# Mutating a nanobody against a Caulobacter LuxR-family regulator

The nanobody covers a helical face of a LuxR-family transcriptional regulator from Caulobacter, together with loops near both ends of the target chain. This surface mixes charged side chains with exposed nonpolar ones. All structures and binding outcomes here are computed, and none has been checked by experiment.

Target sequence: MTTRVLTPRLREVLILASDGLTAIQIGDALGLSYRTVNQYLSDAYKRLGARNRTQAVTIAVQRGEIPLARAAAE

Starting nanobody: QVQLVESGGGLVQAGGSLRLSCAASGSISNVSMLGWYRQAPGKQRELVAAIFSDGKIYYADSVKGRFTLSRDNAKNTVYLQMNSLKPEDTAVYYCNVIGDEEYWGQGTQVTVSS

Modelled complex:
């Protein structure tokens, strides 16, 4: 396992983003404004070395920081 | 090293209820998320419900008002109460815990007949 770079809160935000939730929906789930959610996403991207949400999710899964699908791998 | 043990799945008629349980074999530290995913035949796995580190609870739109997630910290157990079940709820349900490590249950089949 590589060293984890996401804080627990950044991980929670990115988990919901990886499941397709919008910033507004993530904010509703976590009690945050969508502006705050977007700030957390930006911080997560920086910590992962990612340029966008899709890349951030891919890197975070590869690093073991957010869930990998339990179904057979593609 | 923690194992998650799921129970409570089965076959039920539409409109019925089931309660899923997920018991941890030991204490889990620094938990970010406790929750349930499900995967129906031919579909991608989806997050159903989760408790986050601050105690806030998320429900997918498809289950809001019908499913209730709860936790018994004394028993290290998470419950998913599923009411008003529909055939569309048929899936394998997986317990998931994300903390210092990632843990998954083996999955429990829920089948809702019309």
């Amino acid at each position: 396992m590589t060293t984890r770079v996401l804080t627990p809160r950044l991980r929670e935000v990115l988990i919901l983003a990886s499941d397709g939730l919008t910033a507004i929906q993530i904010g509703d789930a976590l009690g945050l404004s969508y502006r705050t959610v977007n700030q957390y996403l930006s911080d997560a991207y920086k910590r992962l070395g990612a340029r966008n949400r899709t890349q951030a999710v891919t890197i975070a899964v590869q690093r073991g920081e957010i869930p990998l699908a339990r179904a057979a791998a593609e | 090293q923690v194992q998650l043990v799921e129970s409570g799945g089965g076959l039920v008629q539409a409109g019925g209820s089931l309660r899923l349980s997920c018991a941890a074999s030991g204490s889990i530290s620094n938990v970010s998320m406790l929750g349930w995913y499900r995967q129906a035949p031919g579909k991608q796995r989806e997050l159903v419900a989760a408790i986050f580190s601050d105690g806030k609870i998320y429900y997918a739109d498809s289950v809001k008002g019908r499913f209730t997630l709860s936790r018994d910290n004394a028993k290290n157990t998470v419950y998913l109460q599923m009411n008003s079940l529909k055939p569309e709820d048929t899936a394998v349900y997986y317990c998931n815990v994300i903390g210092d490590e990632e843990y998954w249950g083996q999955g429990t089949q829920v089948t809702v007949s019309s």

Residues are numbered sequentially along each chain, not by an antibody scheme. Initially, binder Ser32 hydrogen-bonds to target Arg11 and Met33 rests on target Ile15. In CDR2, Phe52 and Tyr58 share target Leu16, while binder Ile98, Glu102 and Trp104 surround target Pro67. All mutations are in the binder, and each mutant is compared with its parent, the best design up to that point.

## Ser32→Asp and Ile98→Leu

For binding to the target, this pair is predicted to be beneficial. In CDR1, Asp32 turns a hydrogen bond to target Arg11 into salt bridges with both Arg4 and Arg11. In CDR3, Leu98 keeps target Pro67 and also reaches Ile66. Better charge pairing and wider nonpolar contact plausibly outweigh the loss of binder Ser53's hydrogen bonds to target Glu12. This mutant becomes the parent.

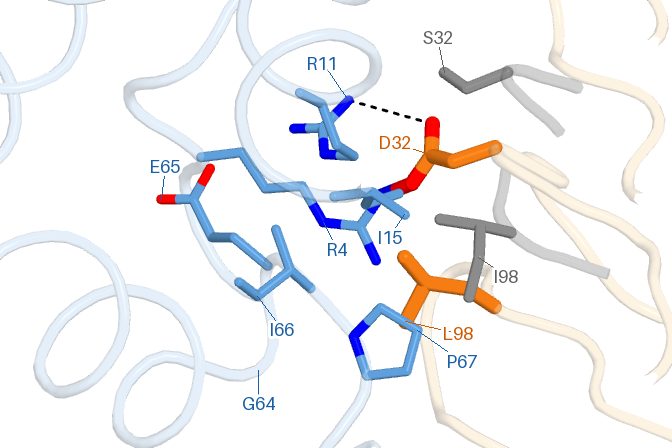
Ile98→Leu and Ser32→Asp, with old side chains gray, new ones orange, and target residues including Arg4, Arg11, Ile66 and Pro67 blue. The close-ups each come from a single predicted structure, whose polar contacts are dashed; the discussion ignores those that don't recur across predictions.

## Asp32→Glu, Asn96→Arg and Leu98→Val

These mutations send predicted binding far below the parent's, and the complex cannot be modelled reliably. Glu32 preserves the charge, but Arg96 brings a bulky cation to target Pro67, and the shorter Val98 may not span Ile66 and Pro67. The parent is kept.

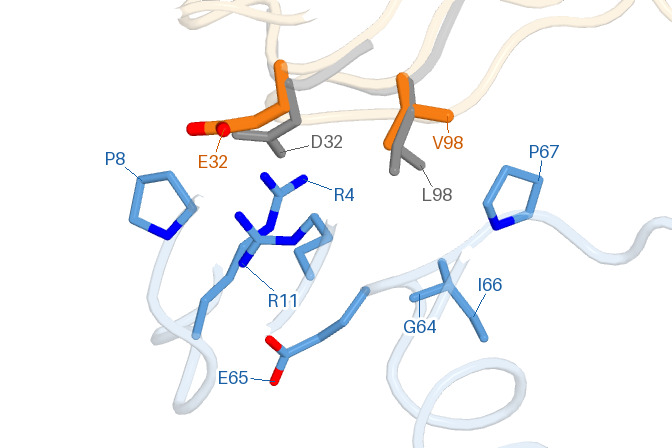
Leu98→Val and Asp32→Glu on the parent's pose, near target Arg4, Arg11, Ile66 and Pro67.

## Asp32→Arg and Glu102→Lys

With these two charge reversals, expected affinity falls sharply and the binder's placement is uncertain. Arg32 probably repels the target arginines that Asp32 pairs with. Lys102 removes a carboxylate from the position that hydrogen-bonds to the backbone of target Leu68.

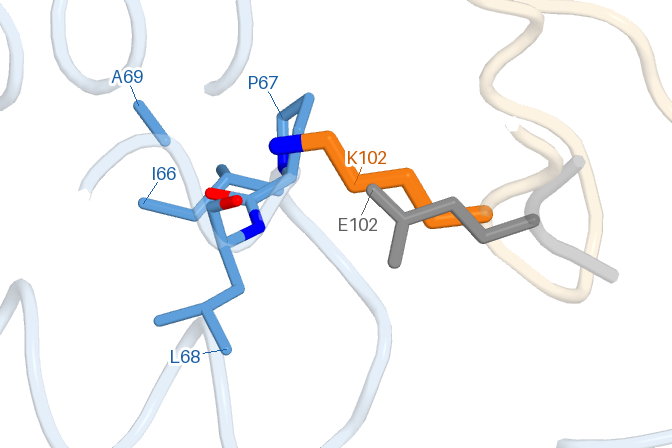
Glu102→Lys on the parent's pose, beside target Pro67 and Leu68.

## Asp32→Trp, Asp54→Lys and Asp100→Leu

This combination is computed to be highly detrimental, leaving no trustworthy structure. Trp32 cannot form the salt bridges to target Arg4 and Arg11, and Lys54 puts a positive charge near target Arg9. Asp100 only grazes target Arg4, so its contacts explain little.

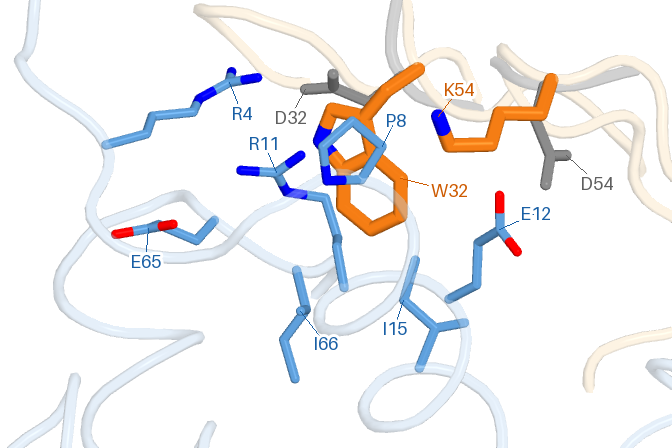
Asp32→Trp and Asp54→Lys on the parent's pose, near target Arg4, Arg11 and Glu12.

## Leu98→Ala and Asp100→Ala

Two alanines bring predicted binding far down, with no well-defined complex. A methyl group at 98 probably leaves target Ile66 and Pro67 poorly covered, although the loss of Asp100 may also matter.

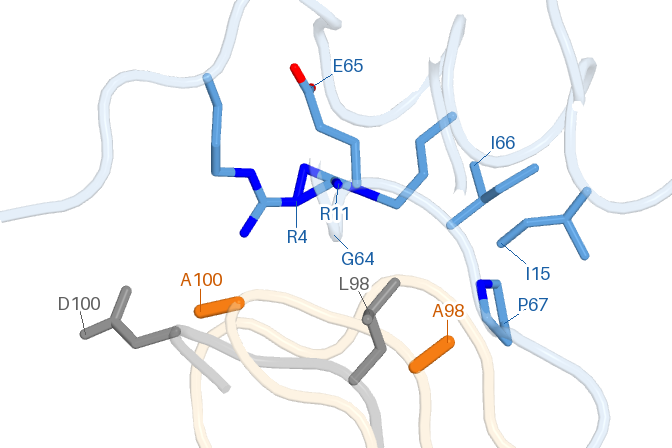
Leu98→Ala and Asp100→Ala near target Arg4, Ile66 and Pro67.

## Asp54→Asn and Asn96→Thr

Relative to the parent, this mutant's modelled affinity is greatly lowered and its orientation unresolved. Asn54 removes both a salt bridge to target Arg9 and a likely repulsion from Glu12, while Thr96 adds branching beside target Pro67. The contacts do not explain so large a drop.

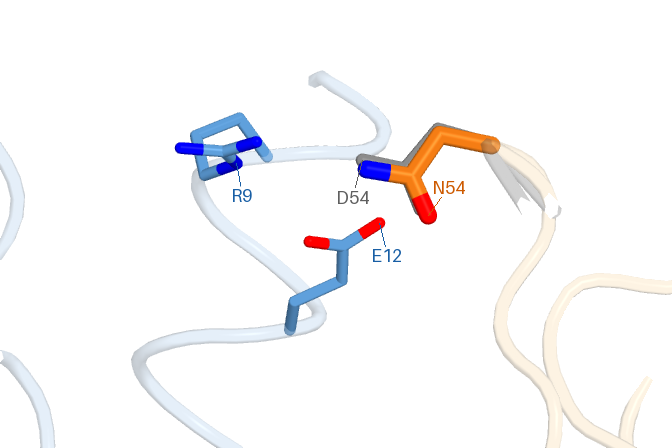
Asp54→Asn on the parent's pose, beside target Arg9 and Glu12.

## Asp32→Gln and Phe52→Asn

The two amides are predicted to be very harmful to binding, and no dependable complex emerges. Gln32 offers the target arginines no charge. Asn52 replaces a ring lying across target Glu12, Ile15 and Leu16 with a small polar group, probably a poor match for that surface.

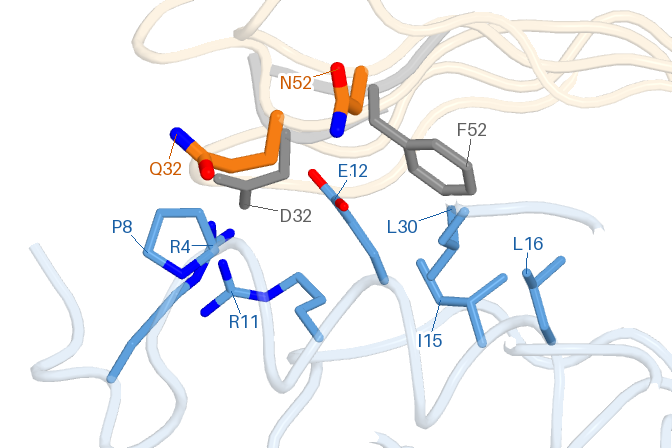
Phe52→Asn and Asp32→Gln on the parent's pose, near target Arg11, Glu12, Ile15 and Leu16.

## Asp32→Glu, Phe52→Tyr and Glu102→Tyr

Here computed binding is far below the parent's, and the docking is unreliable. Position 32 stays acidic, so the tyrosines are likelier causes: one adds a hydroxyl near target Ile15 and Leu16, and the other displaces the carboxylate at the target's Leu68 backbone.

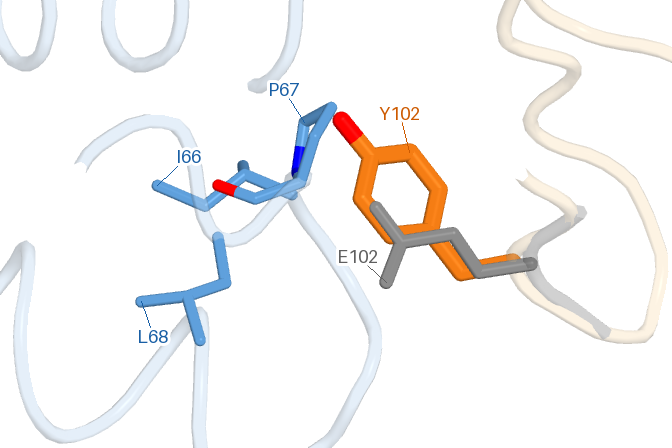
Glu102→Tyr on the parent's pose, beside target Ile66, Pro67 and Leu68.

## Asp54→Arg and Lys56→His

This CDR2 pair greatly lowers expected affinity and yields no settled binding mode. His56 should ease the charge conflict between Lys56 and target Arg9, but Arg54 may recreate it where a salt bridge used to be.

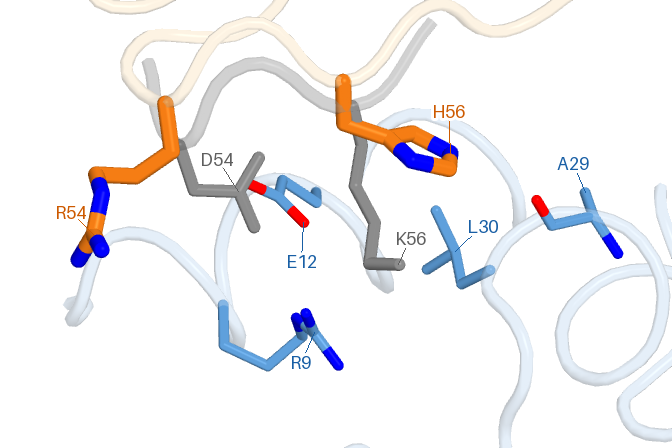
Asp54→Arg and Lys56→His on the parent's pose, near target Arg9, Glu12 and Leu30.

## Asp32→Asn, Phe52→Leu and Leu98→Arg

These mutations are predicted to be strongly detrimental, and the interface is left undefined. Asn32 cannot make the parent's salt bridges, Leu52 offers the target helix less surface, and Arg98 puts charge against nonpolar target Ile66 and Pro67. Any of these could be responsible.

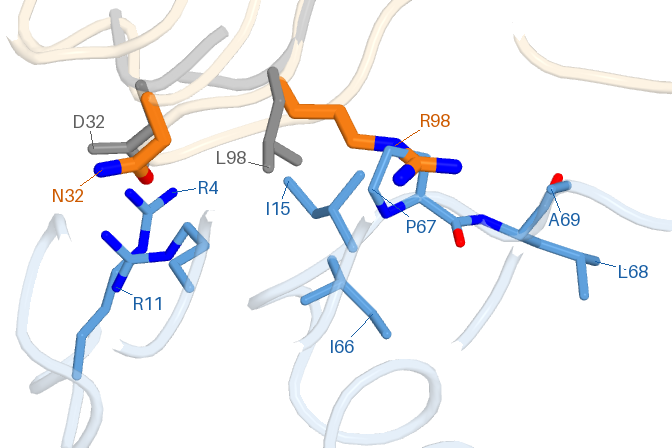
Leu98→Arg and Asp32→Asn on the parent's pose, near target Arg4, Arg11, Ile66 and Pro67.

## Asp32→Glu, Asp54→Ser and Lys56→Met

This set sends predicted binding far above the parent's. Glu32 keeps both salt bridges and now lies against target Arg4 as well as Arg11. Ser54 gives up the bridge to target Arg9 but hydrogen-bonds to Glu12, which Asp54 probably repelled. Met56 removes a positive charge near target Arg9 and rests on Leu30, and binder Trp104 gains contact with target Ala69.

Relief of both charge conflicts may underlie the gain, though no mutation is isolated. The earlier losses with Glu32 probably reflect its accompanying mutations. This mutant is the new parent.

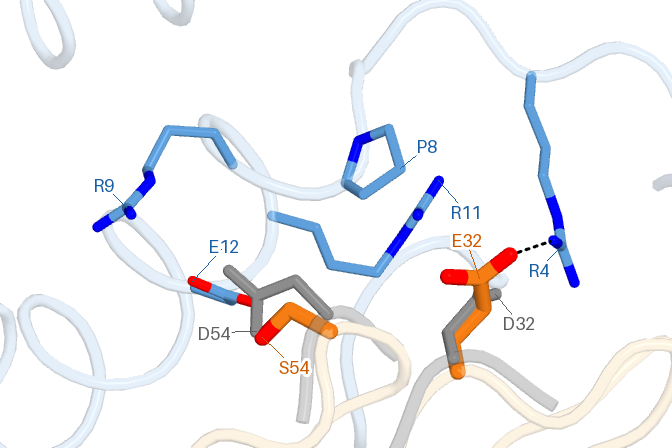
Asp32→Glu and Asp54→Ser near target Arg4, Arg9, Arg11 and Glu12.

## Met33→His, Phe52→His and Glu102→Trp

Modelled affinity drops steeply with this trio, and the binder cannot be placed with confidence. The histidines bring polar rings to both positions covering target Ile15, and Trp102 is unlikely to reproduce the glutamate's hydrogen bond to the target's Leu68 backbone.

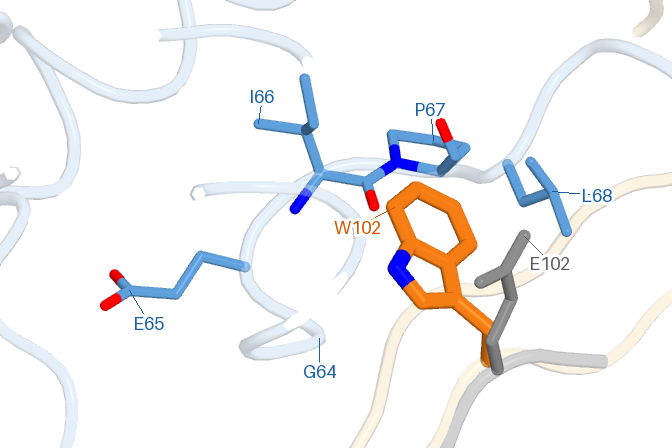
Glu102→Trp on the parent's pose, beside target Ile66, Pro67 and Leu68.

## Glu32→Tyr and Leu98→Asn

For predicted binding, this pair is severely detrimental, and no credible complex results. It presumably weakens both ionic and nonpolar contact, since Tyr32 cannot neutralize target Arg4 and Arg11, and Asn98 is a polar partner for Ile66 and Pro67.

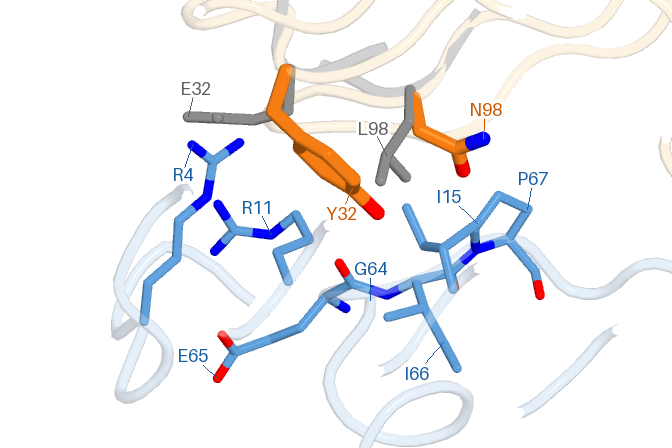
Glu32→Tyr and Leu98→Asn on the parent's pose, near target Arg4, Arg11, Ile66 and Pro67.

## Glu32→Val, Asp100→Thr and Glu102→Phe

Computed binding is far down on the parent, although an interface is still modelled. Val32 loses the salt bridges and sits against target Pro8 and Glu12, while Thr100 remains peripheral. Phe102 covers target Ile66 and Pro67 but loses the hydrogen bond to Leu68.

Binder Phe52 gains target Leu16 and Leu30, and Tyr37 shifts from target Ala69 to Pro67, while binder Met33 and Leu47 lose target Pro67 and Asp19, respectively. The new packing apparently cannot repay the lost interactions.

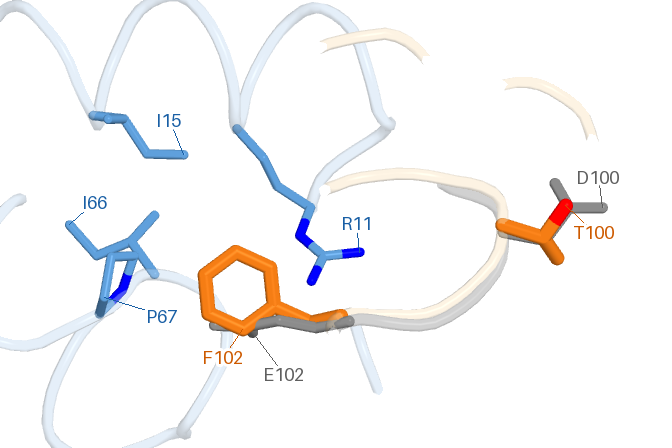
Glu102→Phe and Asp100→Thr near target Arg11, Ile66 and Pro67, with the parent laid onto the mutant's pose.

## Met33→Trp, Ser53→Ile and Leu98→Trp

These larger side chains markedly lower expected affinity and leave the structure in doubt. Met33 and Leu98 both touch target Pro67, so two tryptophans may overcrowd that spot. Ser53 makes only marginal contact with target Pro8.

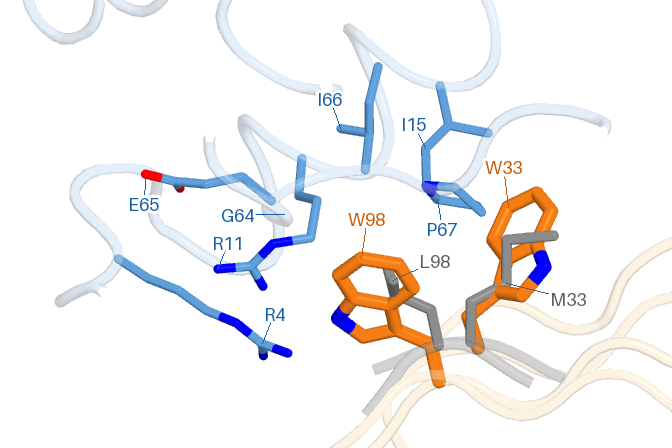
Leu98→Trp and Met33→Trp near target Ile15, Ile66 and Pro67.

## Met33→Phe and Glu102→Asp

This pair is predicted to benefit binding. Phe33 retains contact with target Ile15 and Pro67, and its rigid nonpolar ring may fit them better than methionine. The shorter Asp102 no longer leans on target Leu68 but keeps Pro67 and the backbone hydrogen bond. Binder Phe52 regains target Leu16, whereas Glu32 loses target Arg4. The contacts only partly explain the gain, and both mutations pass into the new parent.

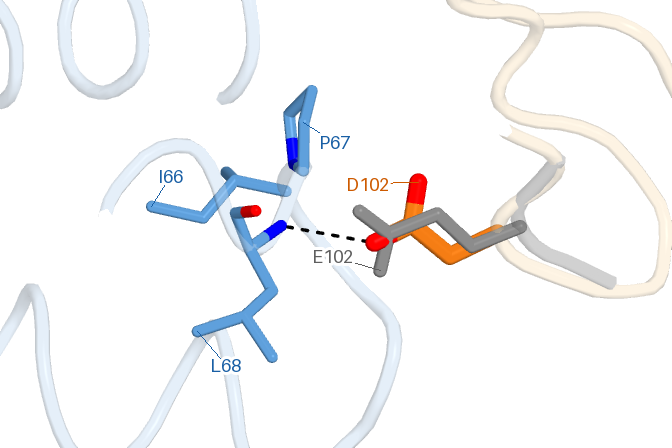
Glu102→Asp beside target Ile66, Pro67 and Leu68.

## Asn30→Ser and Leu98→Arg

These mutations put modelled binding far below the parent's, with no reliable arrangement of the chains. Asn30 merely brushes target Arg4, so the charge introduced against target Ile66 and Pro67 is the likelier cause.

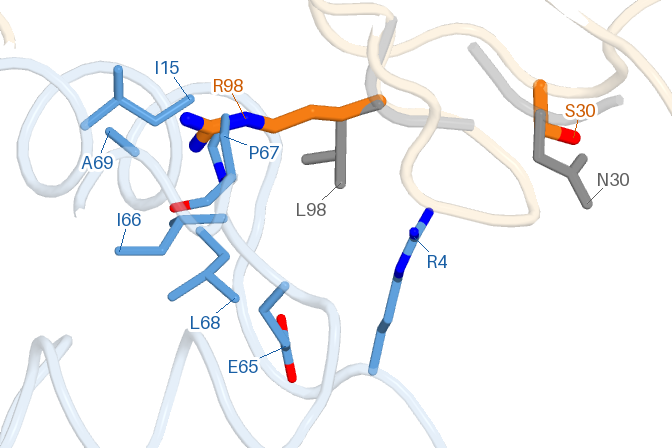
Leu98→Arg and Asn30→Ser on the parent's pose, near target Arg4, Ile66 and Pro67.

## Phe52→Leu, Asn96→Tyr and Leu98→Glu

Relative to the parent, predicted affinity is greatly reduced and the complex is uncertain. Leu52 removes the ring from target Ile15 and Leu16, Tyr96 may crowd target Pro67, and Glu98 probably suits the nonpolar loop no better than arginine.

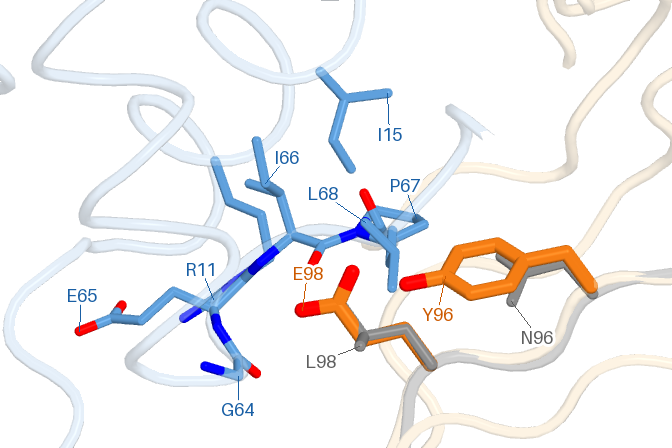
Leu98→Glu and Asn96→Tyr on the parent's pose, near target Ile15, Ile66 and Pro67.

## What the target asks of a binder

The best design carries Glu32, Phe33, Ser54, Met56, Leu98 and Asp102. Its interface is modelled with confidence, and its predicted binding is far better than the starting nanobody's.

Final nanobody: QVQLVESGGGLVQAGGSLRLSCAASGSISNVEFLGWYRQAPGKQRELVAAIFSSGMIYYADSVKGRFTLSRDNAKNTVYLQMNSLKPEDTAVYYCNVLGDEDYWGQGTQVTVSS

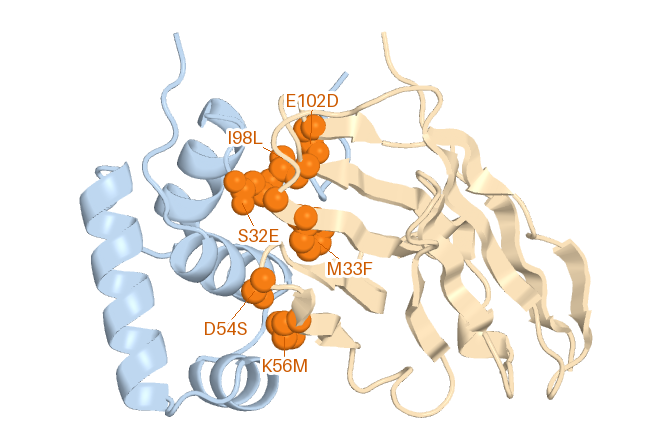
The final complex, with the target pale blue, the binder pale orange and side chains that differ from the start as orange spheres.

The predictions favor a nonpolar center: binder Phe33 and Phe52 over target Ile15, Tyr58 against target Leu16, Leu21 and Ala29, and Leu98 on target Ile66 and Pro67, with binder Asn96 alongside. Around it they favor an acid at 32 for target Arg11, a small neutral hydrogen-bonding group at 54 for Glu12, an uncharged chain at 56 for Leu30, and an acid at 102 for the Leu68 backbone. Unmutated framework residues extend the interface to target Asp19, Ala69 and Arg70.

The predictions disfavor removing the acid at 32 or 102, placing cations near the target's arginines, replacing Phe52, and making position 98 smaller, polar or much bulkier. Because every mutant combines mutations, these preferences are inferences rather than isolated effects.